The target was the archaeal large ribosomal subunit protein eL33.

Target sequence: MKGIILNYARGKHNQRNHHMLIEIEGVKSREEASRFIGRKVIWKSKTGKKIMGKIVKPHGEKGVVRARFDIGLPGQALGDEVLIR

Starting binder sequence: SEADLARLERPIAYGARLKDDEERADQAEEIAEFAVPVIEGMEDPGERERFIRAVGEAARPFLRAFEERLERYRREGREEFVRVLERIIAAAR

Predicted starting complex, target first:
Amino acid sequence: MKGIILNYARGKHNQRNHHMLIEIEGVKSREEASRFIGRKVIWKSKTGKKIMGKIVKPHGEKGVVRARFDIGLPGQALGDEVLIR
Amino acid sequence: SEADLARLERPIAYGARLKDDEERADQAEEIAEFAVPVIEGMEDPGERERFIRAVGEAARPFLRAFEERLERYRREGREEFVRVLERIIAAAR
């Protein structure tokens, strides 16, 4: 299962953190997105470095979720593909 | 590059679906922060122009958020970002 990083999950202070908004391919509703809570997410760099995370909750009413990564993603992650297990 | 443009497709389409002004502003900021350095790093003027046009056309549904981002870049004195974002906005019109 694949997802696309849409943006950082920002707080009121617009801080970057370990949380990302991910659009899950083929998921069209918040109800469907809720079924992914707890699943592992893998981001892979161009050099093959892997950073692991987990889906923590739905974001909005479509197929977007919030995921927390074990460490902050390096560089600009916008639009990168992630693998969801 | 084409790869960089492809990476922006989903983030831009997401921005176009947003209804909340703060969320739209956040999305426009991240897109501009990605796109401006990429455009400035392009050596080929033709590739640069095609990239600018593609981003501007895709962002048209929430162009106001980019206009507001431009105003903020002006207040912050970020001249490189101002110059490039002006071109992106112009391409959308």

Every structure and every change in binding described here came from prediction, not measurement.

The first variant carried Q27L, in helix 2 of the binder. Q27 had rested against target N7 and hydrogen-bonded to both that residue and the backbone of target L6. Per the model, Q27L probably did not alter affinity for the target. Leucine gave up the hydrogen bonds but stayed against N7, while binder E30 lost its contact there. Filling this space may have mattered more than the polar bonds. The starting design remained the parent sequence, the best so far and the basis for further mutations.

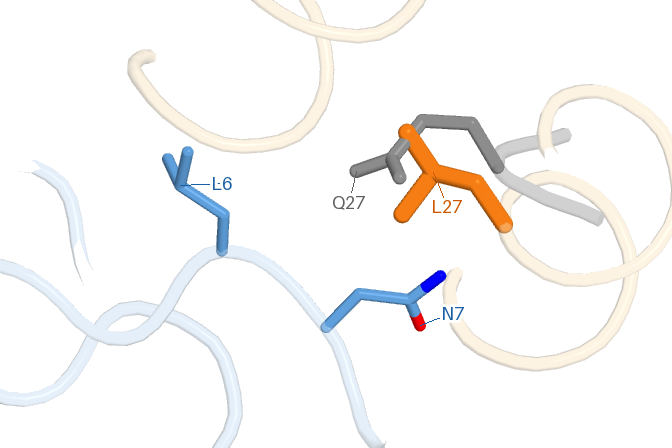
Q27L beside target L6 and N7, with the old side chain in gray, the new one in orange and target residues in blue. Throughout, dashed lines are the polar contacts of just the one model drawn; a bond that most other predictions lack is treated as absent in the text.

P11R changed a helix 1 proline that had lain against target L78 and G79. Under this variant, interaction with the target was predicted to be strongly disfavored. The binder could not be placed with confidence, possibly because a long, charged side chain did not fit such a close, nonpolar contact.

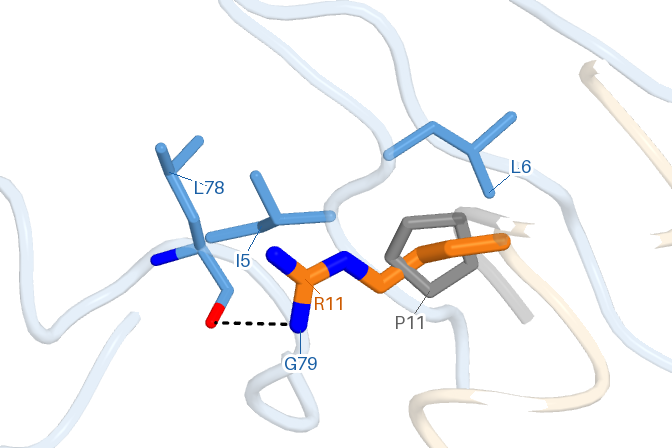
P11R with target I5, L6, L78 and G79.

Binder R10, in helix 1, had touched target I4 and formed a salt bridge with target E23. R10Y at this position weakened predicted binding. Tyrosine reached both target residues but could not pair with the charge of E23, which suggested that the salt bridge was worth more than the added packing.

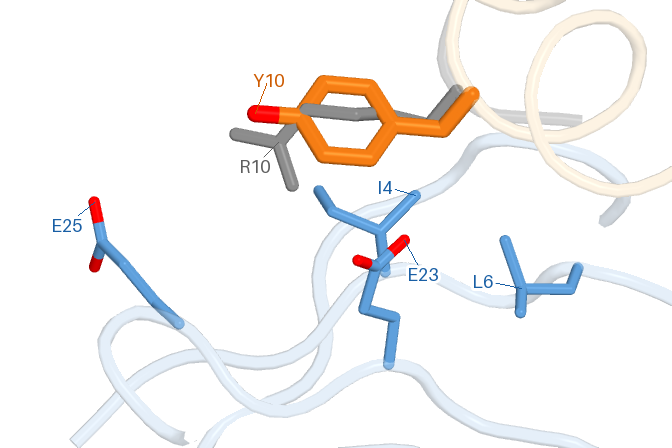
R10Y with target I4, L6, E23 and E25.

D26E and Q27H were made together in helix 2. Binder D26 had leaned on target R10, and Q27 had hydrogen-bonded to target L6 and N7. Adding the pair was expected to make binding much weaker. No reliable complex emerged, so there were no new contacts to explain the loss or assign it to either mutation.

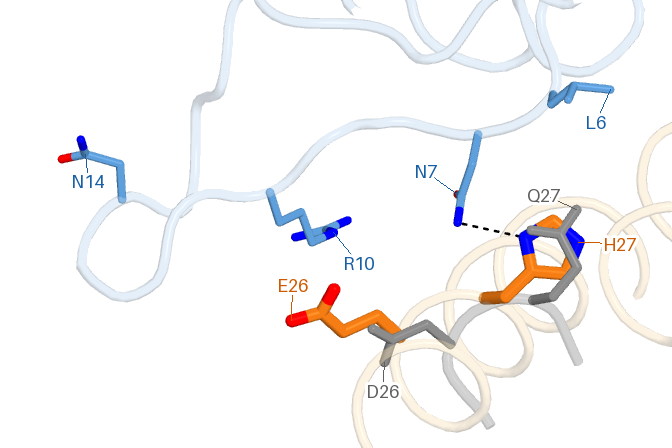
D26E and Q27H with target L6, N7, R10 and N14.

The next variant combined R7K in helix 1 with I31L in helix 2. R7 had hydrogen-bonded to the backbone of target Q76 and L78, touched G79 and paired with D80; I31 had only grazed target L78. The model rated this a likely better binder than the parent sequence. K7 kept the arginine's contacts except the bond to L78, L31 still only grazed L78, and binder D26 gained a backbone hydrogen bond to target N7. The helices may have seated more comfortably, though neither mutation was tested alone. Both were carried forward.

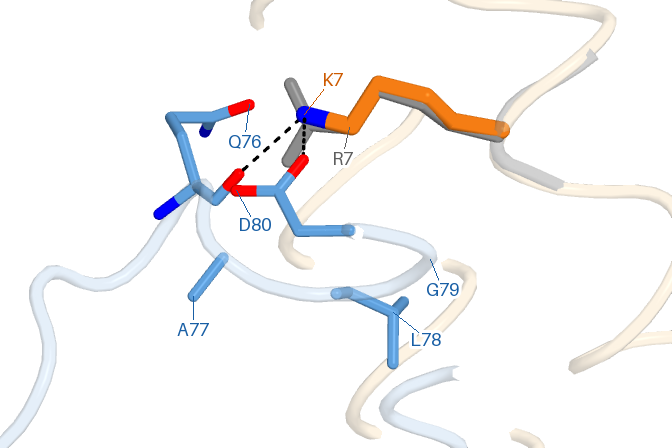
R7K with target Q76, A77, L78, G79 and D80.

P11W and Q27T replaced the proline next to target L78 and G79 and the glutamine bonded to target L6 and N7. Relative to the parent sequence, they made a far poorer binder in the prediction. No trustworthy binding arrangement was found. Tryptophan was plausibly too bulky for the proline's site, but threonine could also have contributed.

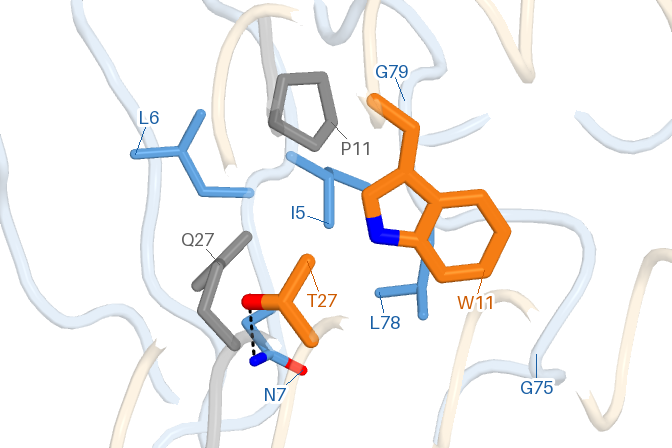
P11W and Q27T with target I5, L6, N7, G75, L78 and G79.

A65V lay in helix 4, where alanine had made no consistent contact with the target. According to the model, it probably lowered affinity. Valine made none either, but the backbone hydrogen bond between binder D26 and target N7 disappeared. A beta-branched residue suits a helix less well than alanine, so the effect may have passed through the binder's own fold.

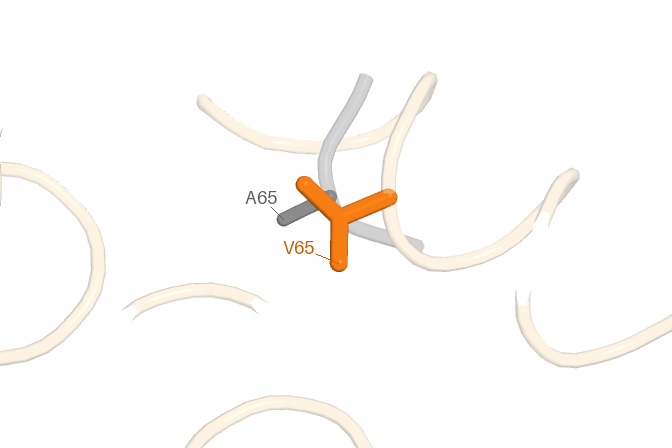
A65V, with no target residue near enough to be shown.

M42D altered a binder loop residue that had no lasting contact with the target. With this mutation, the modelled interaction was disfavored. Aspartate also stayed off the interface, and the bond from binder D26 to target N7 was again lost. Exchanging a hydrophobic side chain for a charge may have disturbed the binder's internal packing.

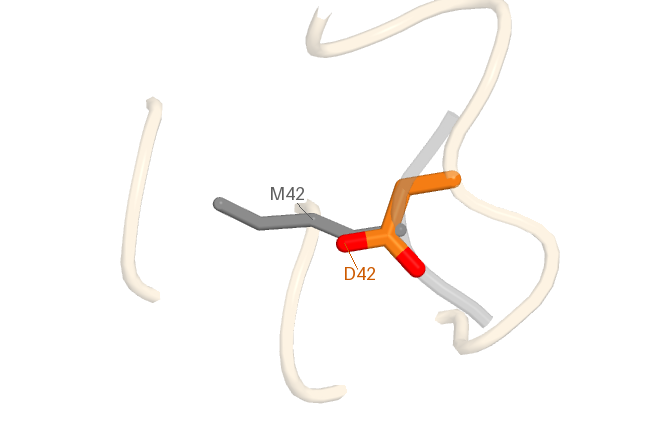
M42D, with no target residue close enough to draw.

E30W replaced a helix 2 glutamate that had lain against target N7, Y8 and R10 and formed salt bridges with target R10 and R16. The mutation weakened computed binding. Tryptophan spread over target I5, N7, Y8, M20, G75 and L78 and hydrogen-bonded to the G75 backbone. Binder L8 also reached target L78, and binder E29 bonded to target Y8 and paired with R16. The broader contact apparently did not repay the cost of fitting a large ring here or of losing the original salt bridges.

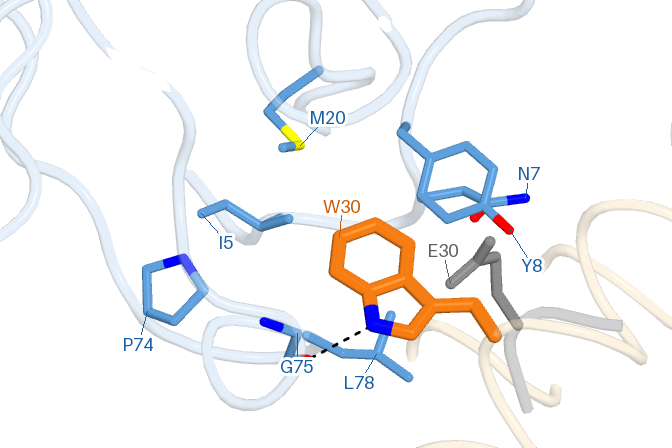
E30W with target I5, N7, Y8, M20, P74, G75 and L78.

F34Y added a hydroxyl to the helix 2 ring that had covered target Q76 and L78. Binding was expected to be about the same with this mutation. Tyrosine met the same residues and formed no new hydrogen bond, so its hydroxyl seemed to go unused. The parent sequence kept F34.

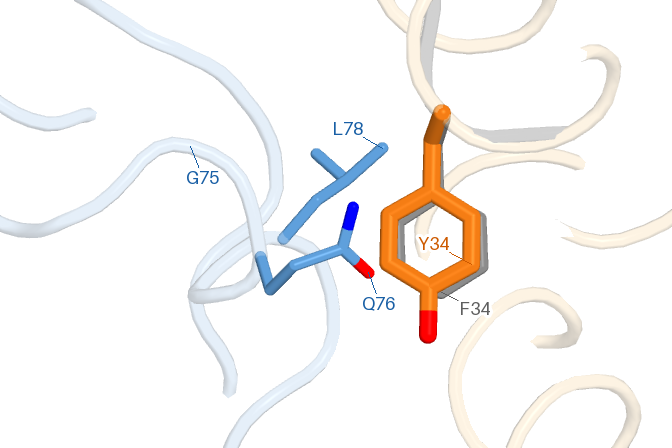
F34Y with target G75, Q76 and L78.

P11E and F34Q changed two neighbors of target L78: the proline had also touched target G79, and the phenylalanine target Q76. In the prediction, this was likely a much poorer binder than the parent sequence. Its position on the target was uncertain. Burying a charge at position 11 could have been costly, although that effect was not separated from F34Q.

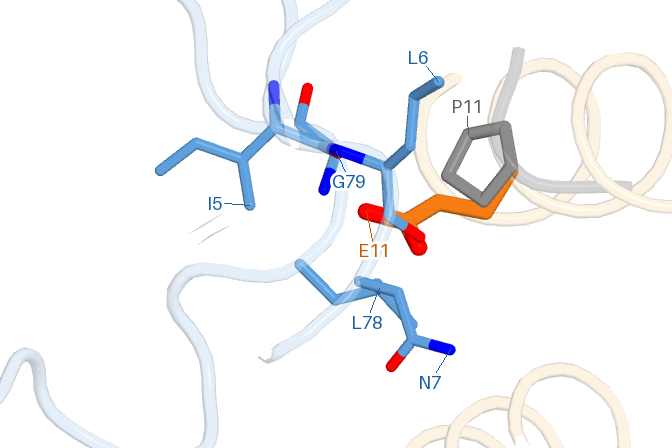
P11E, laid onto the parent sequence's pose, with target I5, L6, N7, L78 and G79.

L31H replaced the helix 2 leucine that had just brushed target L78. Compared with the parent sequence, it gave a far poorer predicted binder. The model did not settle on a bound structure. Such a light contact hardly explained the size of the loss; the leucine may have helped hold the binder's helices together, a role less suited to polar histidine.

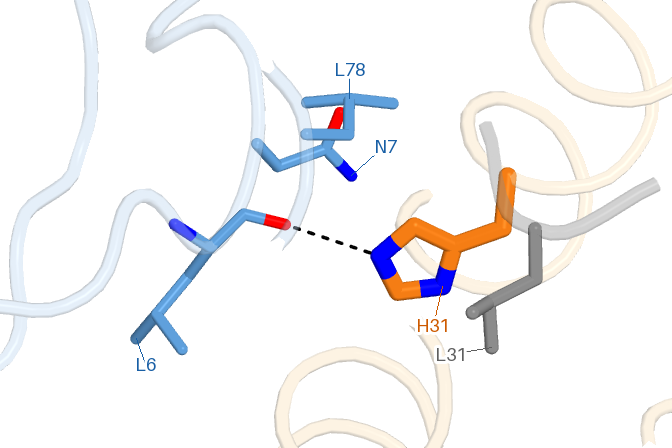
L31H with target L6, N7 and L78.

Y14N was paired with F34Q. Y14, in helix 1, had sat on target L6 and V64, and F34 on target Q76 and L78. Per the model, the pair probably lowered affinity sharply. No dependable complex was obtained. Removing both aromatic rings may have left too little nonpolar contact, but the share of each mutation was unknown.

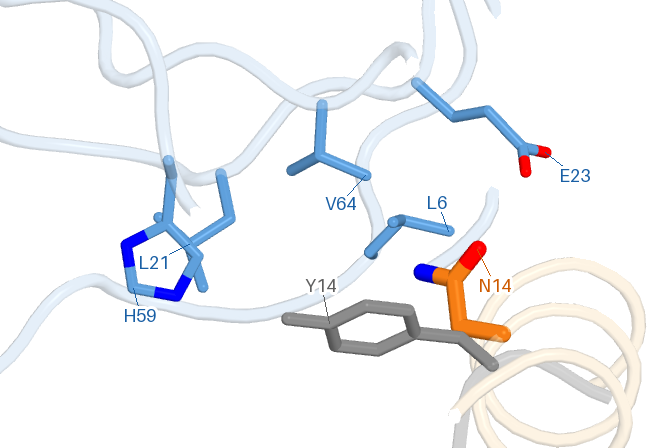
Y14N, laid onto the parent sequence's pose, with target L6, L21, E23, H59 and V64.

E30G removed the side chain that had touched target N7 and Y8 and paired with target R10 and R16. Under this variant, interaction with the target was predicted to be favored. Glycine only skimmed target N7, R10 and L78, and binder R10 lost a salt bridge to target E25, so the contacts did not explain the gain. Taken with E30W, the result suggested that a side chain here hindered the approach of helix 2. E30G joined the parent sequence.

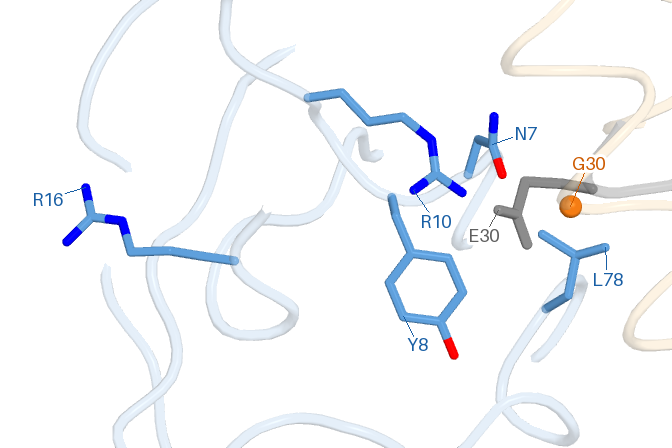
E30G with target N7, Y8, R10, R16 and L78.

K7F and P11F were both in helix 1. K7 had bonded to the backbone of target Q76, touched G79 and paired with D80, while P11 now lay against target L6, L78 and G79. The two mutations greatly weakened modelled binding. The binder had no well-defined placement. Phenylalanine could supply neither of the lysine's polar interactions, and a ring at position 11 may have crowded the target.

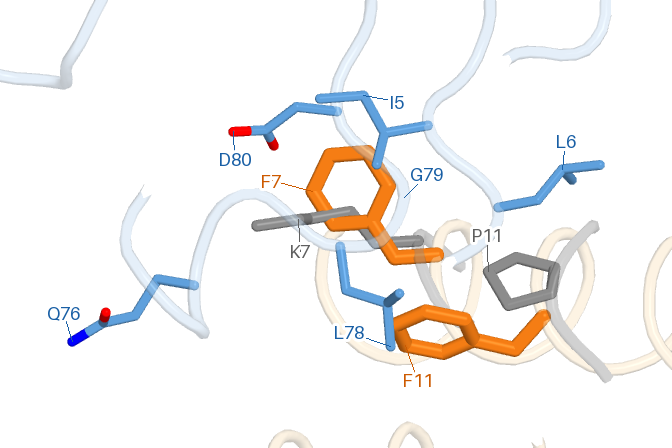
K7F and P11F, laid onto the parent sequence's pose, with target I5, L6, Q76, L78, G79 and D80.

K7R and P11V changed the same two residues, the lysine paired with target D80 and the proline set against target L6, L78 and G79. Adding them was expected to make binding much weaker. R7 recovered its original contacts but sat near the like charge of target K46. V11 touched L6 and L78 but not G79, and binder D26 came away from target R10. Charge repulsion and a poorer fit at position 11 were both plausible causes.

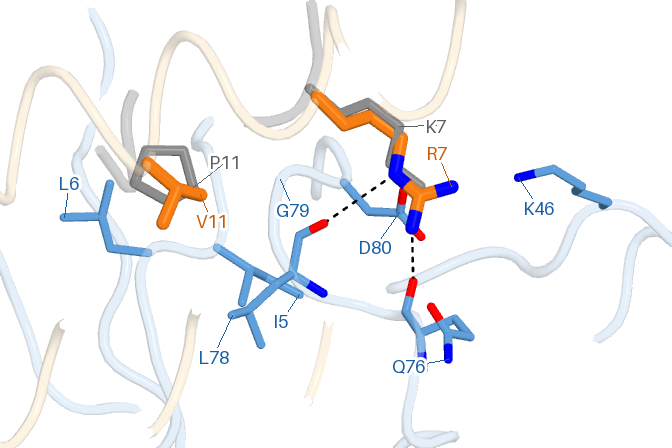
K7R and P11V with target I5, L6, K46, Q76, L78, G79 and D80.

Q27G removed the glutamine side chain that had rested on target N7 and bonded to it and to the L6 backbone. The variant was computed to be a likely much poorer binder than the parent sequence. Glycine made only a backbone hydrogen bond to N7. Binder L31 closed onto target L78, but binder R17 lost its salt bridge to target E23, and binder D26 its bond to N7. Since leucine had been tolerated earlier, position 27 appeared to need a side chain for packing or helix stability.

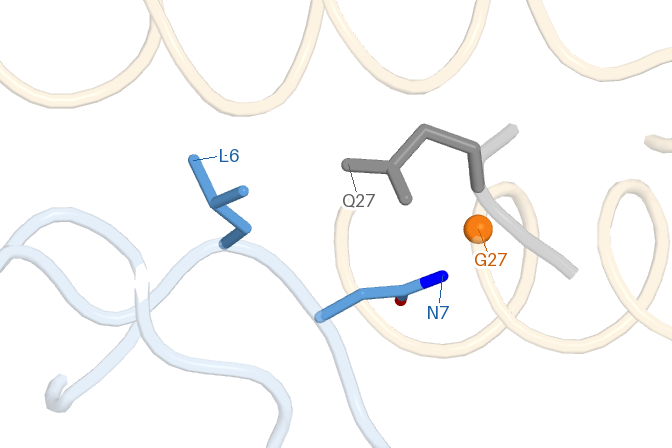
Q27G with target L6 and N7.

P11G was combined with E29D. P11 had fitted against target L6, L78 and G79, and E29, in helix 2, had formed a salt bridge with target R10. Relative to the parent sequence, the pair made a much poorer predicted binder. No bound arrangement was convincing. Glycine may have left the proline's site empty, and the shorter aspartate may have fallen short of the arginine.

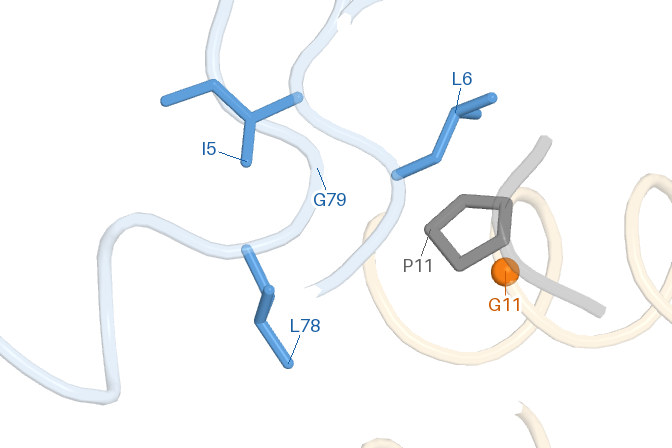
P11G with target I5, L6, L78 and G79.

D26Q and F34D were both in helix 2. D26 had touched target R10 and made a backbone hydrogen bond to target N7, and F34 had covered target Q76 and L78. Per the model, the pair probably boosted affinity. Q26 kept only the backbone bond. D34 nestled against target Y8, Q76 and L78 and hydrogen-bonded to Y8 and the backbone of Q76, A77 and L78. Binder K7 and L31 now pressed on target L78, and binder V38 on target Q76. A carboxylate is well suited to accepting bonds from a loop's backbone amides, which offered a likely explanation, though F34D was not tested without D26Q. Both were kept.

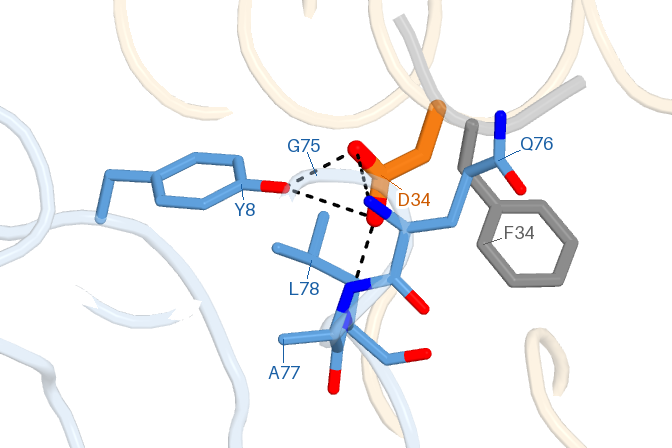
F34D with target Y8, G75, Q76, A77 and L78.

That variant was the best design overall. It carried R7K, D26Q, E30G, I31L and F34D, had a confidently modelled interface, and was predicted to bind far better than the starting design.

Final binder sequence: SEADLAKLERPIAYGARLKDDEERAQQAEGLAEDAVPVIEGMEDPGERERFIRAVGEAARPFLRAFEERLERYRREGREEFVRVLERIIAAAR

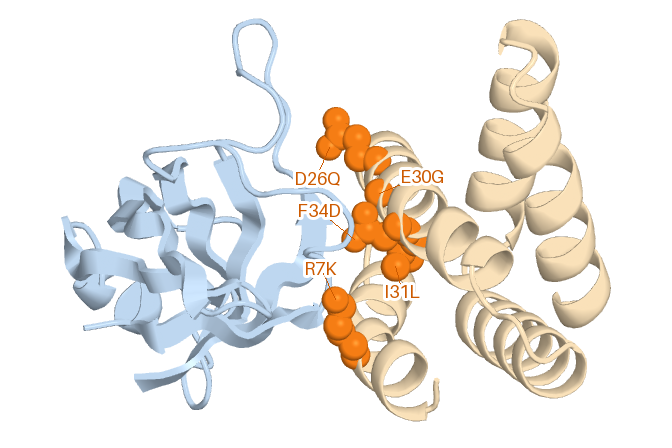
The whole final complex, with the target in pale blue, the binder in pale orange and side chains that differ from the start as orange spheres.

The predictions favored a binder that laid two helices across the target's I4 to Y8 strand and its Q76 to D80 segment. On binder helix 1, they favored lysine at position 7 to pair with target D80, and arginine at 10 to pair with target E23, as binder R17 also did. Proline at 11 fitted against target L6, L78 and G79. Every variant that replaced it fared far worse in the model, although only P11R did so alone. Binder Y14 covered target L6, but its contribution was never isolated.

On binder helix 2, the predictions favored a side chain at 27 able to lie against target N7, either glutamine or leucine, along with glycine at 30 and an aliphatic residue at 31. Aspartate at 34, introduced with glutamine at 26, bonded to the target's loop backbone, while binder E29 paired with target R10. The predictions argued against tryptophan at 30, glycine at 27, histidine at 31, and the mutations M42D and A65V away from the interface. More contact was not reliably better: at position 30, predicted binding was best with no side chain at all.